# Swapping residues in a nanobody against a LytTR family regulator

The target was a LytTR family transcriptional regulator from Spirosomataceae.

Target sequence: MNNQPLVHVGGRKKFCPSEIILLESDINYTRLHFTDGSMLLTATNLGTLESRFSSFNFFRPNRSCIINLDFMTNYEEETGSIKMENNDTIQISRRRVKPFINFSNKYFNRI

Starting nanobody, numbered sequentially rather than by an antibody scheme: QVQLVESGGGLVQPGRSLRLSCAASGYTGSPRRMAWYRQAPGKQRELVASIRDTGRTYYADSVKGRFTISRDNGKNTVYLQMNSLKPEDTAVYYCNVIISPYWGQGTQVTVSS

Predicted starting complex, target first:
């Protein structure tokens, strides 16, 4: 069971972080992808949401996405490809690789 | 330092079963996620299955329904029960408790007539 508190995502809406697979930029909006396959558009920008999710297991691999490590299925080190449970593929930027490895190692060792 | 020792591989005929084990030492506490990967000759290493401390599992589509991952948190040990083995399951199998540059030697599984 996930005991995480609700996080504000805009429009007076709150969600448990465990419901969210990833967030991505969509022109002037941020698109949230949920575990049930649904989506939400919010006017809250990605950088603001990065800050709101900073105490949870979310990582920003590039300027257009934030991923939830709970729902990452694969990381291909040679190509920098991250795969998510909803079959989205995310390209990690070169400067984010080392922070990603460090973050992922801390995440998996936090018990 | 973390050490990973895989075992249980072998040569089997198609349709048979194997059970793999992995002992992780040098790791404190129960890891949040333990996983099995495999690498066939000439291919990239791929995630086969994972299990979280919550019991939630993930399986690659190619093994879903045939493979079962399980763990013993008291021993930091992860298992992979592989049923109905096919020639395309032939690979070196690795476990990993983190996304890490450290890998063990793996255990060879060969499925051949």
């Amino acid at each position: 069971m996930n005991n995480q508190p609700l996080v504000h995502v805009g429009g007076r809406k709150k969600f448990c972080p465990s419901e969210i697979i990833l967030l991505e930029s969509d022109i002037n909006y941020t698109r949230l992808h949920f575990t049930d396959g649904s989506m939400l558009l919010t006017a809250t920008n990605l950088g603001t949401l990065e800050s709101r999710f900073s105490s949870f297991n979310f990582f920003r691999p590039n300027r257009s996405c934030i991923i939830n490590l709970d729902f990452m299925t694969n990381y291909e080190e040679e190509t920098g490809s991250i795969k998510m449970e909803n079959n989205d593929t995310i390209q990690i930027s070169r400067r984010r690789v080392k922070p990603f490895i460090n973050f992922s190692n801390k995440y998996f060792n936090r018990i | 330092q973390v050490q990973l020792v895989e075992s249980g591989g072998g040569l089997v005929q198609p349709g048979r079963s194997l059970r793999l084990s992995c002992a992780a030492s040098g790791y404190t506490g129960s890891p949040r996620r333990m996983a099995w990967y495999r690498q066939a000759p000439g291919k990239q290493r791929e995630l086969v299955a994972s299990i979280r401390d919550t019991g939630r599992t993930y399986y690659a589509d190619s093994v879903k329904g045939r493979f079962t991952i399980s763990r013993d948190n008291g021993k930091n040990t992860v298992y992979l029960q592989m049923n109905s083995l096919k020639p395309e399951d032939t690979a070196v199998y690795y476990c990993n408790v983190i996304i890490s540059p450290y890998w063990g030697q793996g255990t060879q599984v060969t499925v051949s007539s």

All structures and binding changes described here were computed predictions, not lab measurements.

## Leucine in place of Arg56

Judged against the starting nanobody, the mutant with leucine in place of Arg56 in CDR2 had a looser predicted hold. Neither version could be placed on the target with confidence, so contacts could not explain the drop. The starting design remained the current lead.

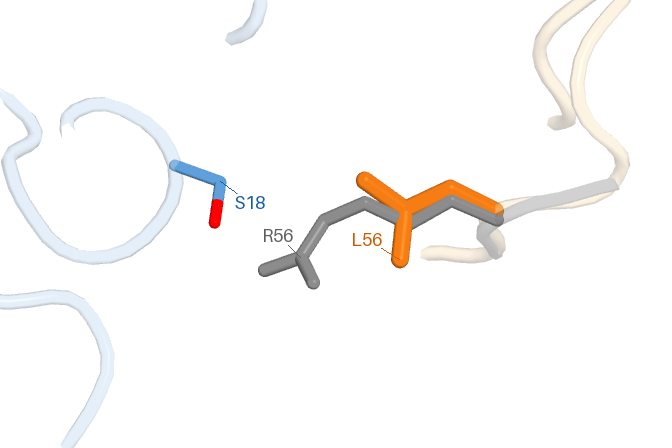
Leucine (orange) in place of Arg56 (gray), with target Ser18 (blue) and the old binder laid onto the new pose. These views use one predicted model apiece and draw its polar contacts as dashes; only those that persist from model to model count as bonds in the text.

## Asparagine in place of Ile98

Taken on its own, asparagine in place of Ile98 was predicted to favor binding greatly. A credible pose emerged, with this CDR3 residue resting against target Phe108 and its backbone hydrogen-bonding to target Arg110. A small polar side chain may have suited the loop better than a branched, greasy one. This mutant became the current lead.

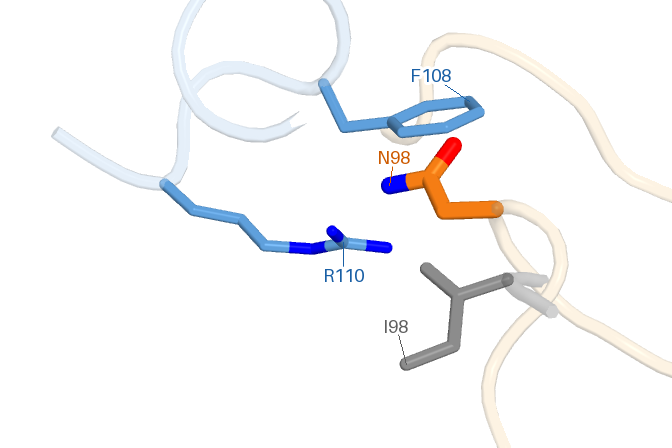
Asparagine in place of Ile98, with target Phe108 and Arg110 and the old binder laid onto the new pose.

## Isoleucine in place of Arg32, asparagine in place of Tyr58

Isoleucine in place of Arg32 and asparagine in place of Tyr58 were together expected to strengthen the complex. In CDR1, Arg32 had leaned on target Tyr107 and hydrogen-bonded to its backbone. Isoleucine gave up that bond but lay against both Tyr107 and Phe108, a plausible match of hydrocarbon to aromatic rings.

In CDR2, position 58 moved from target Glu85 to Thr73. The pose shifted too, and neither swap could be credited alone. Both were carried forward.

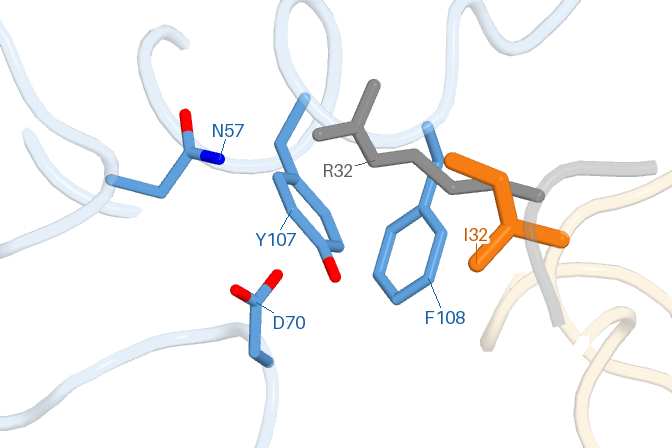
Isoleucine in place of Arg32, with target Asn57, Asp70, Tyr107 and Phe108.

## Tryptophan in place of Asn98

Tryptophan in place of Asn98 yielded a binder predicted to grip far less firmly than the current lead. In that lead, Asn98 both touched target Phe108 and hydrogen-bonded to its backbone. The mutant had no reliable pose, perhaps because the large ring could not fit there.

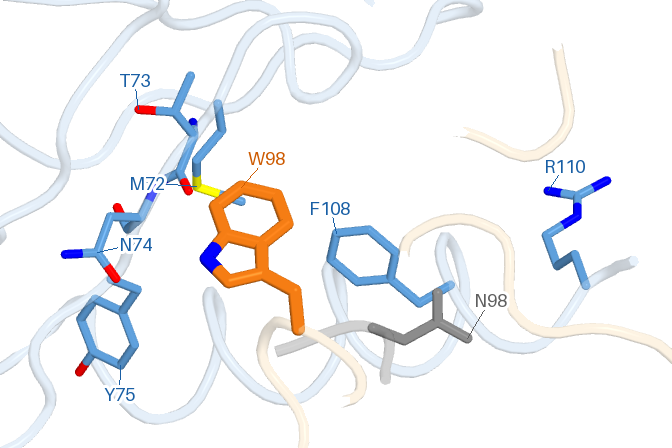
Tryptophan in place of Asn98, with target Met72 through Tyr75, Phe108 and Arg110.

## Tyrosine in place of Arg33, valine in place of Asn98

With tyrosine in place of Arg33 and valine in place of Asn98, the modelled hold was far looser than the current lead's. The CDR1 tyrosine kept a hydrogen bond to the backbone of target Thr73 and added packing against Thr73 and Phe108. Valine still touched target Phe108 but lost the bond to its backbone.

Binder Ile99 also left target Asn74 and picked up Phe100 and Ser104. The extra packing apparently did not make up for the losses.

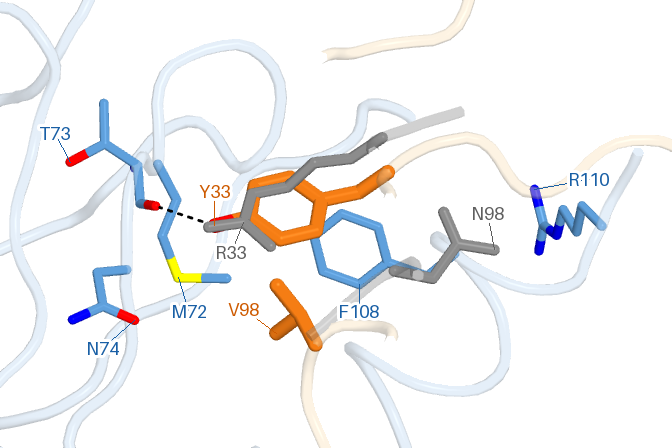
Tyrosine in place of Arg33 and valine in place of Asn98, with target Met72 through Asn74, Phe108 and Arg110.

## Phenylalanine in place of Ile99

By itself, phenylalanine in place of Ile99 appeared binding-neutral in the prediction. The CDR3 isoleucine had nestled against target Met72, Asn74 and Phe108. The ring kept those neighbors and reached Thr73 and Tyr75 as well. There seemed to be room for a larger hydrophobic group but no reward for it, and the swap was not kept.

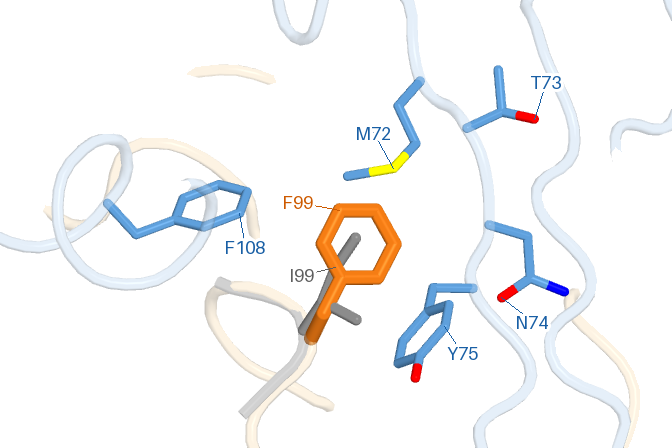
Phenylalanine in place of Ile99, with target Met72 through Tyr75 and Phe108.

## Tyrosine in place of Arg52, phenylalanine in place of Ser100

Tyrosine in place of Arg52 with phenylalanine in place of Ser100 was expected to weaken the complex severely. Arg52 in CDR2 had hydrogen-bonded to target Tyr107 and to the backbone of Leu69, Asp70 and Met72. Tyrosine retained only the Asp70 bond.

In CDR3, Ser100 had lacked a steady partner, whereas phenylalanine met target Tyr75, Ile101 and Ser104. Binder Tyr27 and Asn98 also gained bonds to target Asn109. Losing the arginine's network may have outweighed these additions.

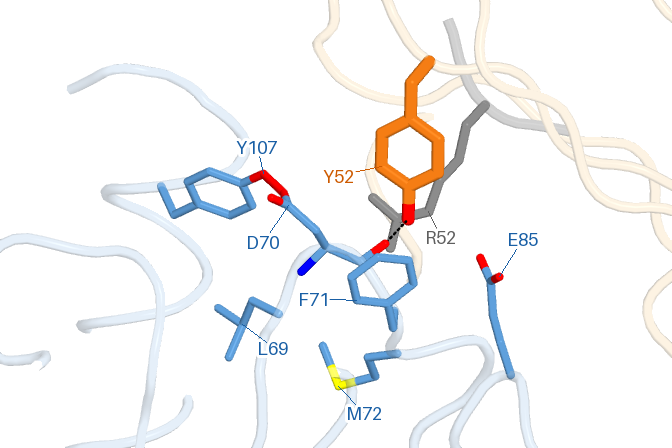
Tyrosine in place of Arg52, with target Leu69 through Met72, Glu85 and Tyr107.

## Serine in place of Asn98

Serine in place of Asn98 gave a binder with a far weaker computed grip than the current lead. Serine still touched target Phe108, as binder Arg33 now did, but the hydrogen bond to that residue's backbone was gone. Being small and polar was apparently not enough, and serine may have lacked the reach of asparagine's amide.

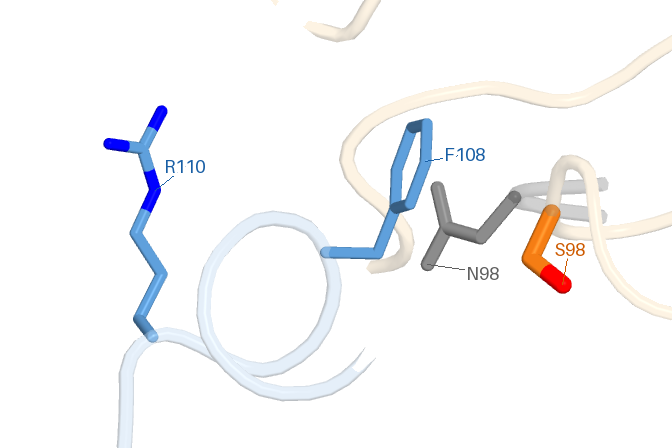
Serine in place of Asn98, with target Phe108 and Arg110.

## Phenylalanine in place of Gly26, alanine in place of Asn58

Compared with the current lead, the mutant with phenylalanine in place of Gly26 and alanine in place of Asn58 had a looser predicted hold. Position 26 in CDR1 made no lasting target contact either way. Asn58 had rested on target Thr73, while alanine only grazed Glu85. Either that lost packing or the loss of glycine's flexibility could have been responsible.

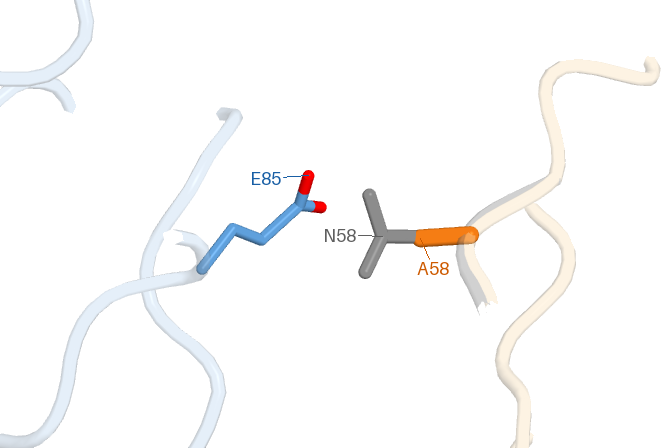
Alanine in place of Asn58, with target Glu85 and the old binder laid onto the new pose.

## Tryptophan in place of Gly26, valine in place of Asn98

Taken together, tryptophan in place of Gly26 and valine in place of Asn98 were predicted to disfavor binding heavily. Like glycine, the tryptophan found no steady partner. Valine again stayed against target Phe108 without bonding to its backbone. That echoed the serine result, although a cost from the tryptophan could not be excluded.

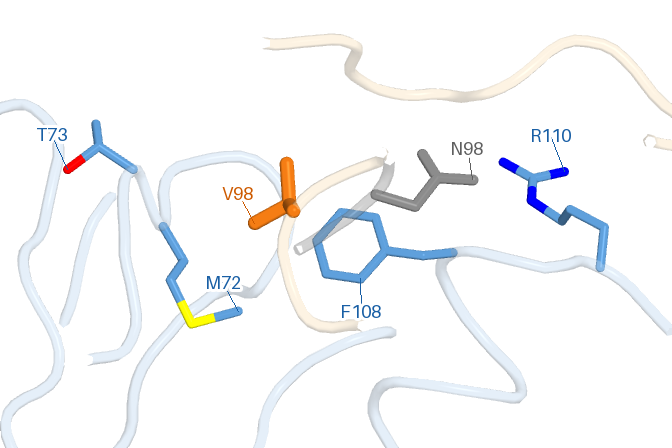
Valine in place of Asn98, with target Met72, Thr73, Phe108 and Arg110.

## Tyrosine in place of Ile32

Tyrosine in place of Ile32 was expected to leave the complex much weaker. Isoleucine had fitted against target Tyr107 and Phe108, but the mutant could not be positioned reliably. An aromatic patch does not always welcome another ring, and this one may have needed a more compact partner.

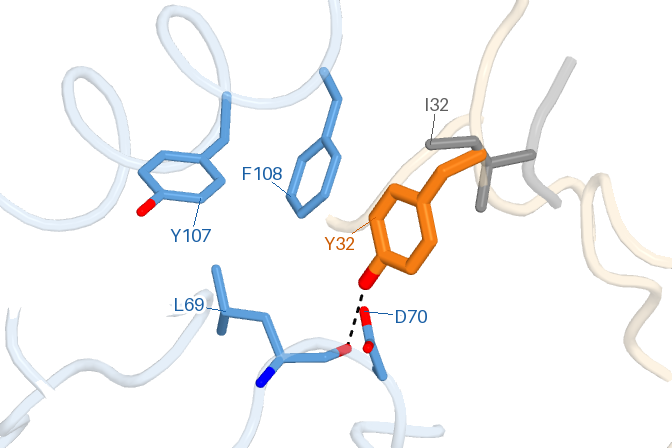
Tyrosine in place of Ile32, with target Leu69, Asp70, Tyr107 and Phe108.

## Tyrosine in place of Asn98

Tyrosine in place of Asn98 produced a binder modelled to grip far less firmly than the current lead. Asparagine's packing and hydrogen bond at target Phe108 gave way to an uncertain pose. As with tryptophan, the likeliest reading was that a bulky ring did not suit this position.

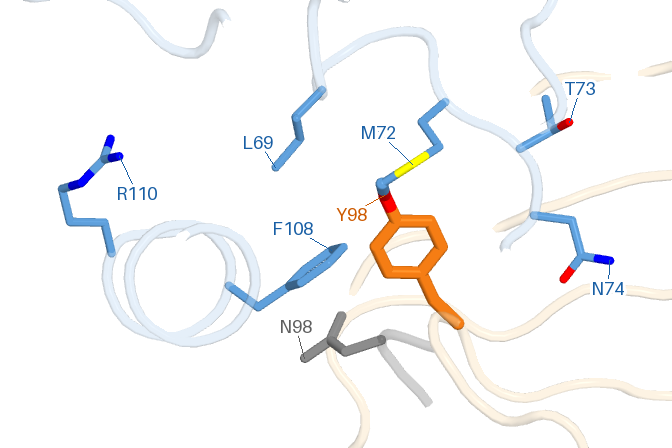
Tyrosine in place of Asn98, with target Leu69, Met72 through Asn74, Phe108 and Arg110.

## Methionine in place of Ile32, tryptophan in place of Arg56

Judged against the current lead, methionine in place of Ile32 plus tryptophan in place of Arg56 left a far looser predicted hold. Arg56 had formed a salt bridge with target Glu85, lain against Phe71 and hydrogen-bonded to the backbone of Asp70. Uncharged tryptophan could not replace the salt bridge, and flexible methionine may have fitted target Tyr107 and Phe108 less well. With no dependable pose and both swaps made at once, the cause stayed open.

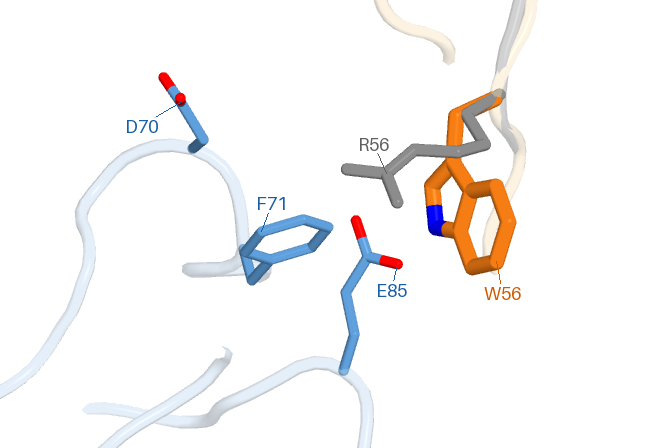
Tryptophan in place of Arg56, with target Asp70, Phe71 and Glu85 and the mutant laid onto the earlier pose.

## Tyrosine in place of Arg56, isoleucine in place of Asn98

As a pair, tyrosine in place of Arg56 and isoleucine in place of Asn98 were computed to disfavor binding strongly. The swaps removed the charge facing target Glu85 and the amide beside target Phe108, and no convincing pose remained. Earlier designs with Ile98 had also lacked one, so that reversion alone might have been enough.

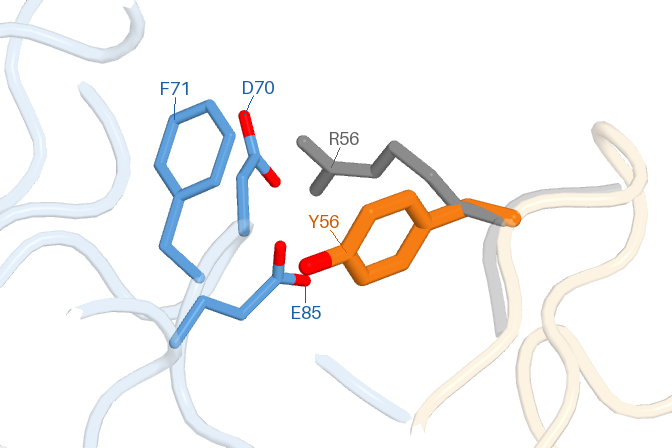
Tyrosine in place of Arg56, with target Asp70, Phe71 and Glu85 and the mutant laid onto the earlier pose.

## Threonine in place of Ser50

Threonine in place of Ser50 was expected to strengthen the complex. The CDR2 serine had made no consistent target contact, and threonine just brushed target Thr73. So light a touch hardly explained the gain, though the added methyl group may have filled a small gap or steadied the strand. This mutant became the current lead.

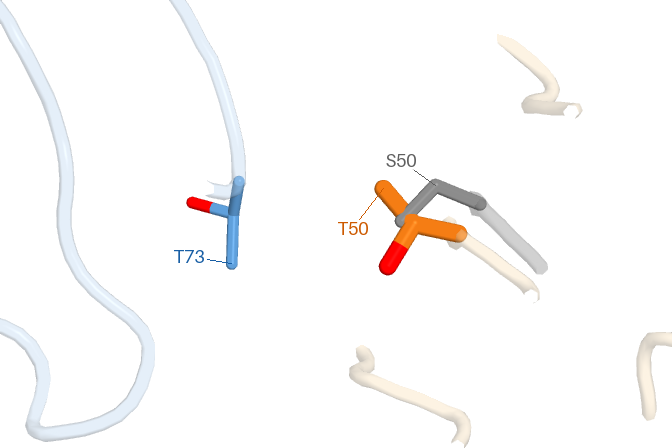
Threonine in place of Ser50, with target Thr73.

## Lysine in place of Arg56, valine in place of Ile99

Lysine in place of Arg56 and valine in place of Ile99 yielded a binder predicted to grip much less firmly than the current lead. Arg56 had engaged target Asp70, Phe71 and Glu85, while Ile99 had covered target Met72, Asn74 and Phe108. The mutant had no trustworthy pose. Lysine keeps the charge but lacks arginine's flat hydrogen-bonding head, and valine is a carbon short of isoleucine. Either difference could have mattered.

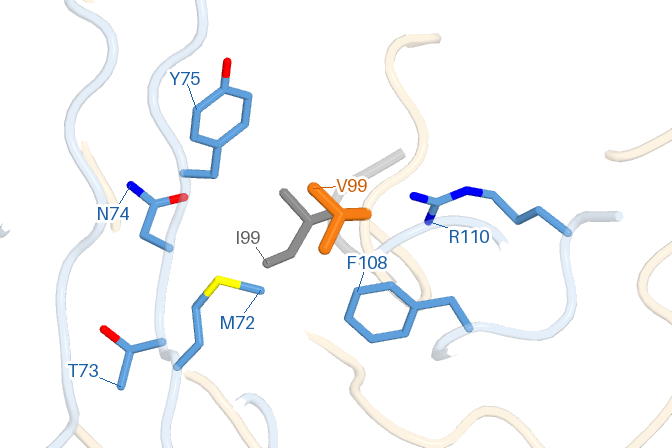
Valine in place of Ile99, with target Met72 through Tyr75, Phe108 and Arg110 and the mutant laid onto the earlier pose.

## Threonine in place of Ile32 and Ser100

Threonine in place of both Ile32 and Ser100 was predicted to disfavor binding sharply. Binder position 32 still met target Tyr107 and Phe108, and position 100 lost only a glancing touch on target Arg110. The contacts said little about so large a drop, though a hydroxyl may have been a poor match for the aromatic patch.

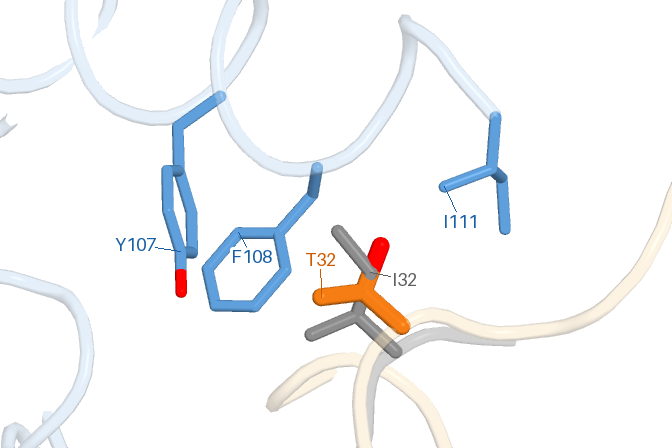
Threonine in place of Ile32, with target Tyr107, Phe108 and Ile111.

## Tyrosine in place of Arg52

Tyrosine in place of Arg52, this time alone, was expected to weaken the complex greatly. Arginine had tied together target Tyr107 and the backbone of Leu69, Asp70 and Met72, and without it the pose became uncertain. A single hydroxyl probably could not stand in for arginine's fan of hydrogen-bond donors.

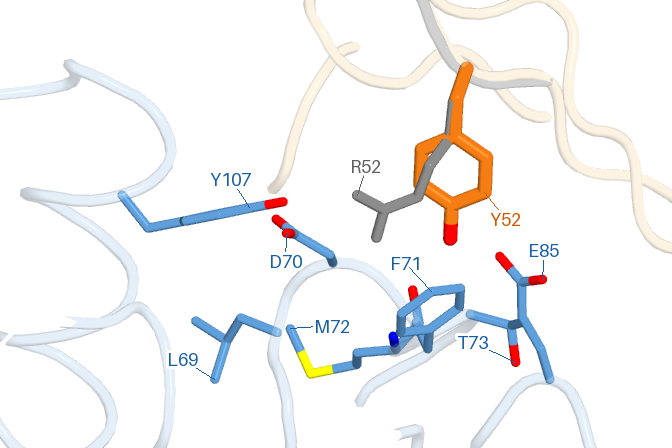
Tyrosine in place of Arg52, with target Leu69 through Thr73, Glu85 and Tyr107 and the mutant laid onto the earlier pose.

## The final nanobody

The best design carried isoleucine in place of Arg32, threonine in place of Ser50, and asparagine in place of both Tyr58 and Ile98. It was predicted to bind far better than the start, with a confidently modelled interface.

Final sequence: QVQLVESGGGLVQPGRSLRLSCAASGYTGSPIRMAWYRQAPGKQRELVATIRDTGRTNYADSVKGRFTISRDNGKNTVYLQMNSLKPEDTAVYYCNVNISPYWGQGTQVTVSS

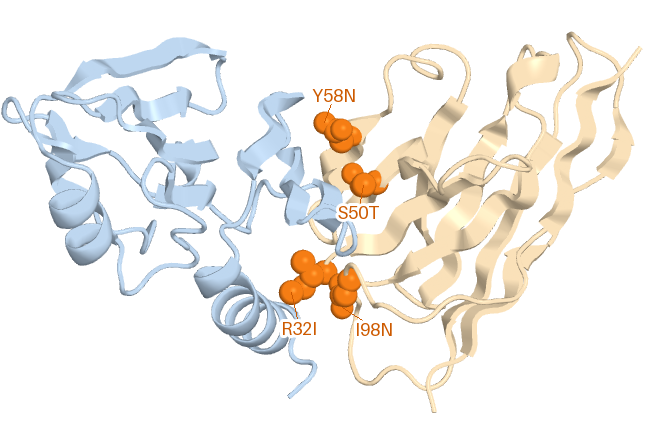
The final complex, with the target in pale blue, the binder in pale orange and the side chains that differ from the start as orange spheres.

## What this target wants

The predictions favored a binder that met two kinds of surface. Along the target's Leu69 to Asn74 stretch, they favored hydrogen-bond donors: binder Arg33, Arg52 and Arg56 all bonded to the backbone there, and Arg56 also paired with target Glu85. Every mutant that replaced one of these arginines fared worse, with the cleanest evidence at Arg52. Binder Thr50 and Asn58 sat by target Thr73, while framework residues Tyr37 and Leu47 met target Asn74.

Around the target's Tyr107 and Phe108, the predictions favored closely fitted side chains. That meant isoleucine at binder position 32, isoleucine or phenylalanine at 99 and, above all, asparagine at 98. In the final model Asn98 lay against target Phe108 and bonded through its own backbone to Arg110, while binder Tyr27 held the Phe108 backbone. Asparagine's value may therefore have involved loop shape as much as any single bond.

The changes to avoid were rings at binder positions 32, 52 and 98, and even modest substitutes for Asn98. Extra contacts alone did not improve predicted binding, especially where existing hydrogen bonds to the target's backbone were lost.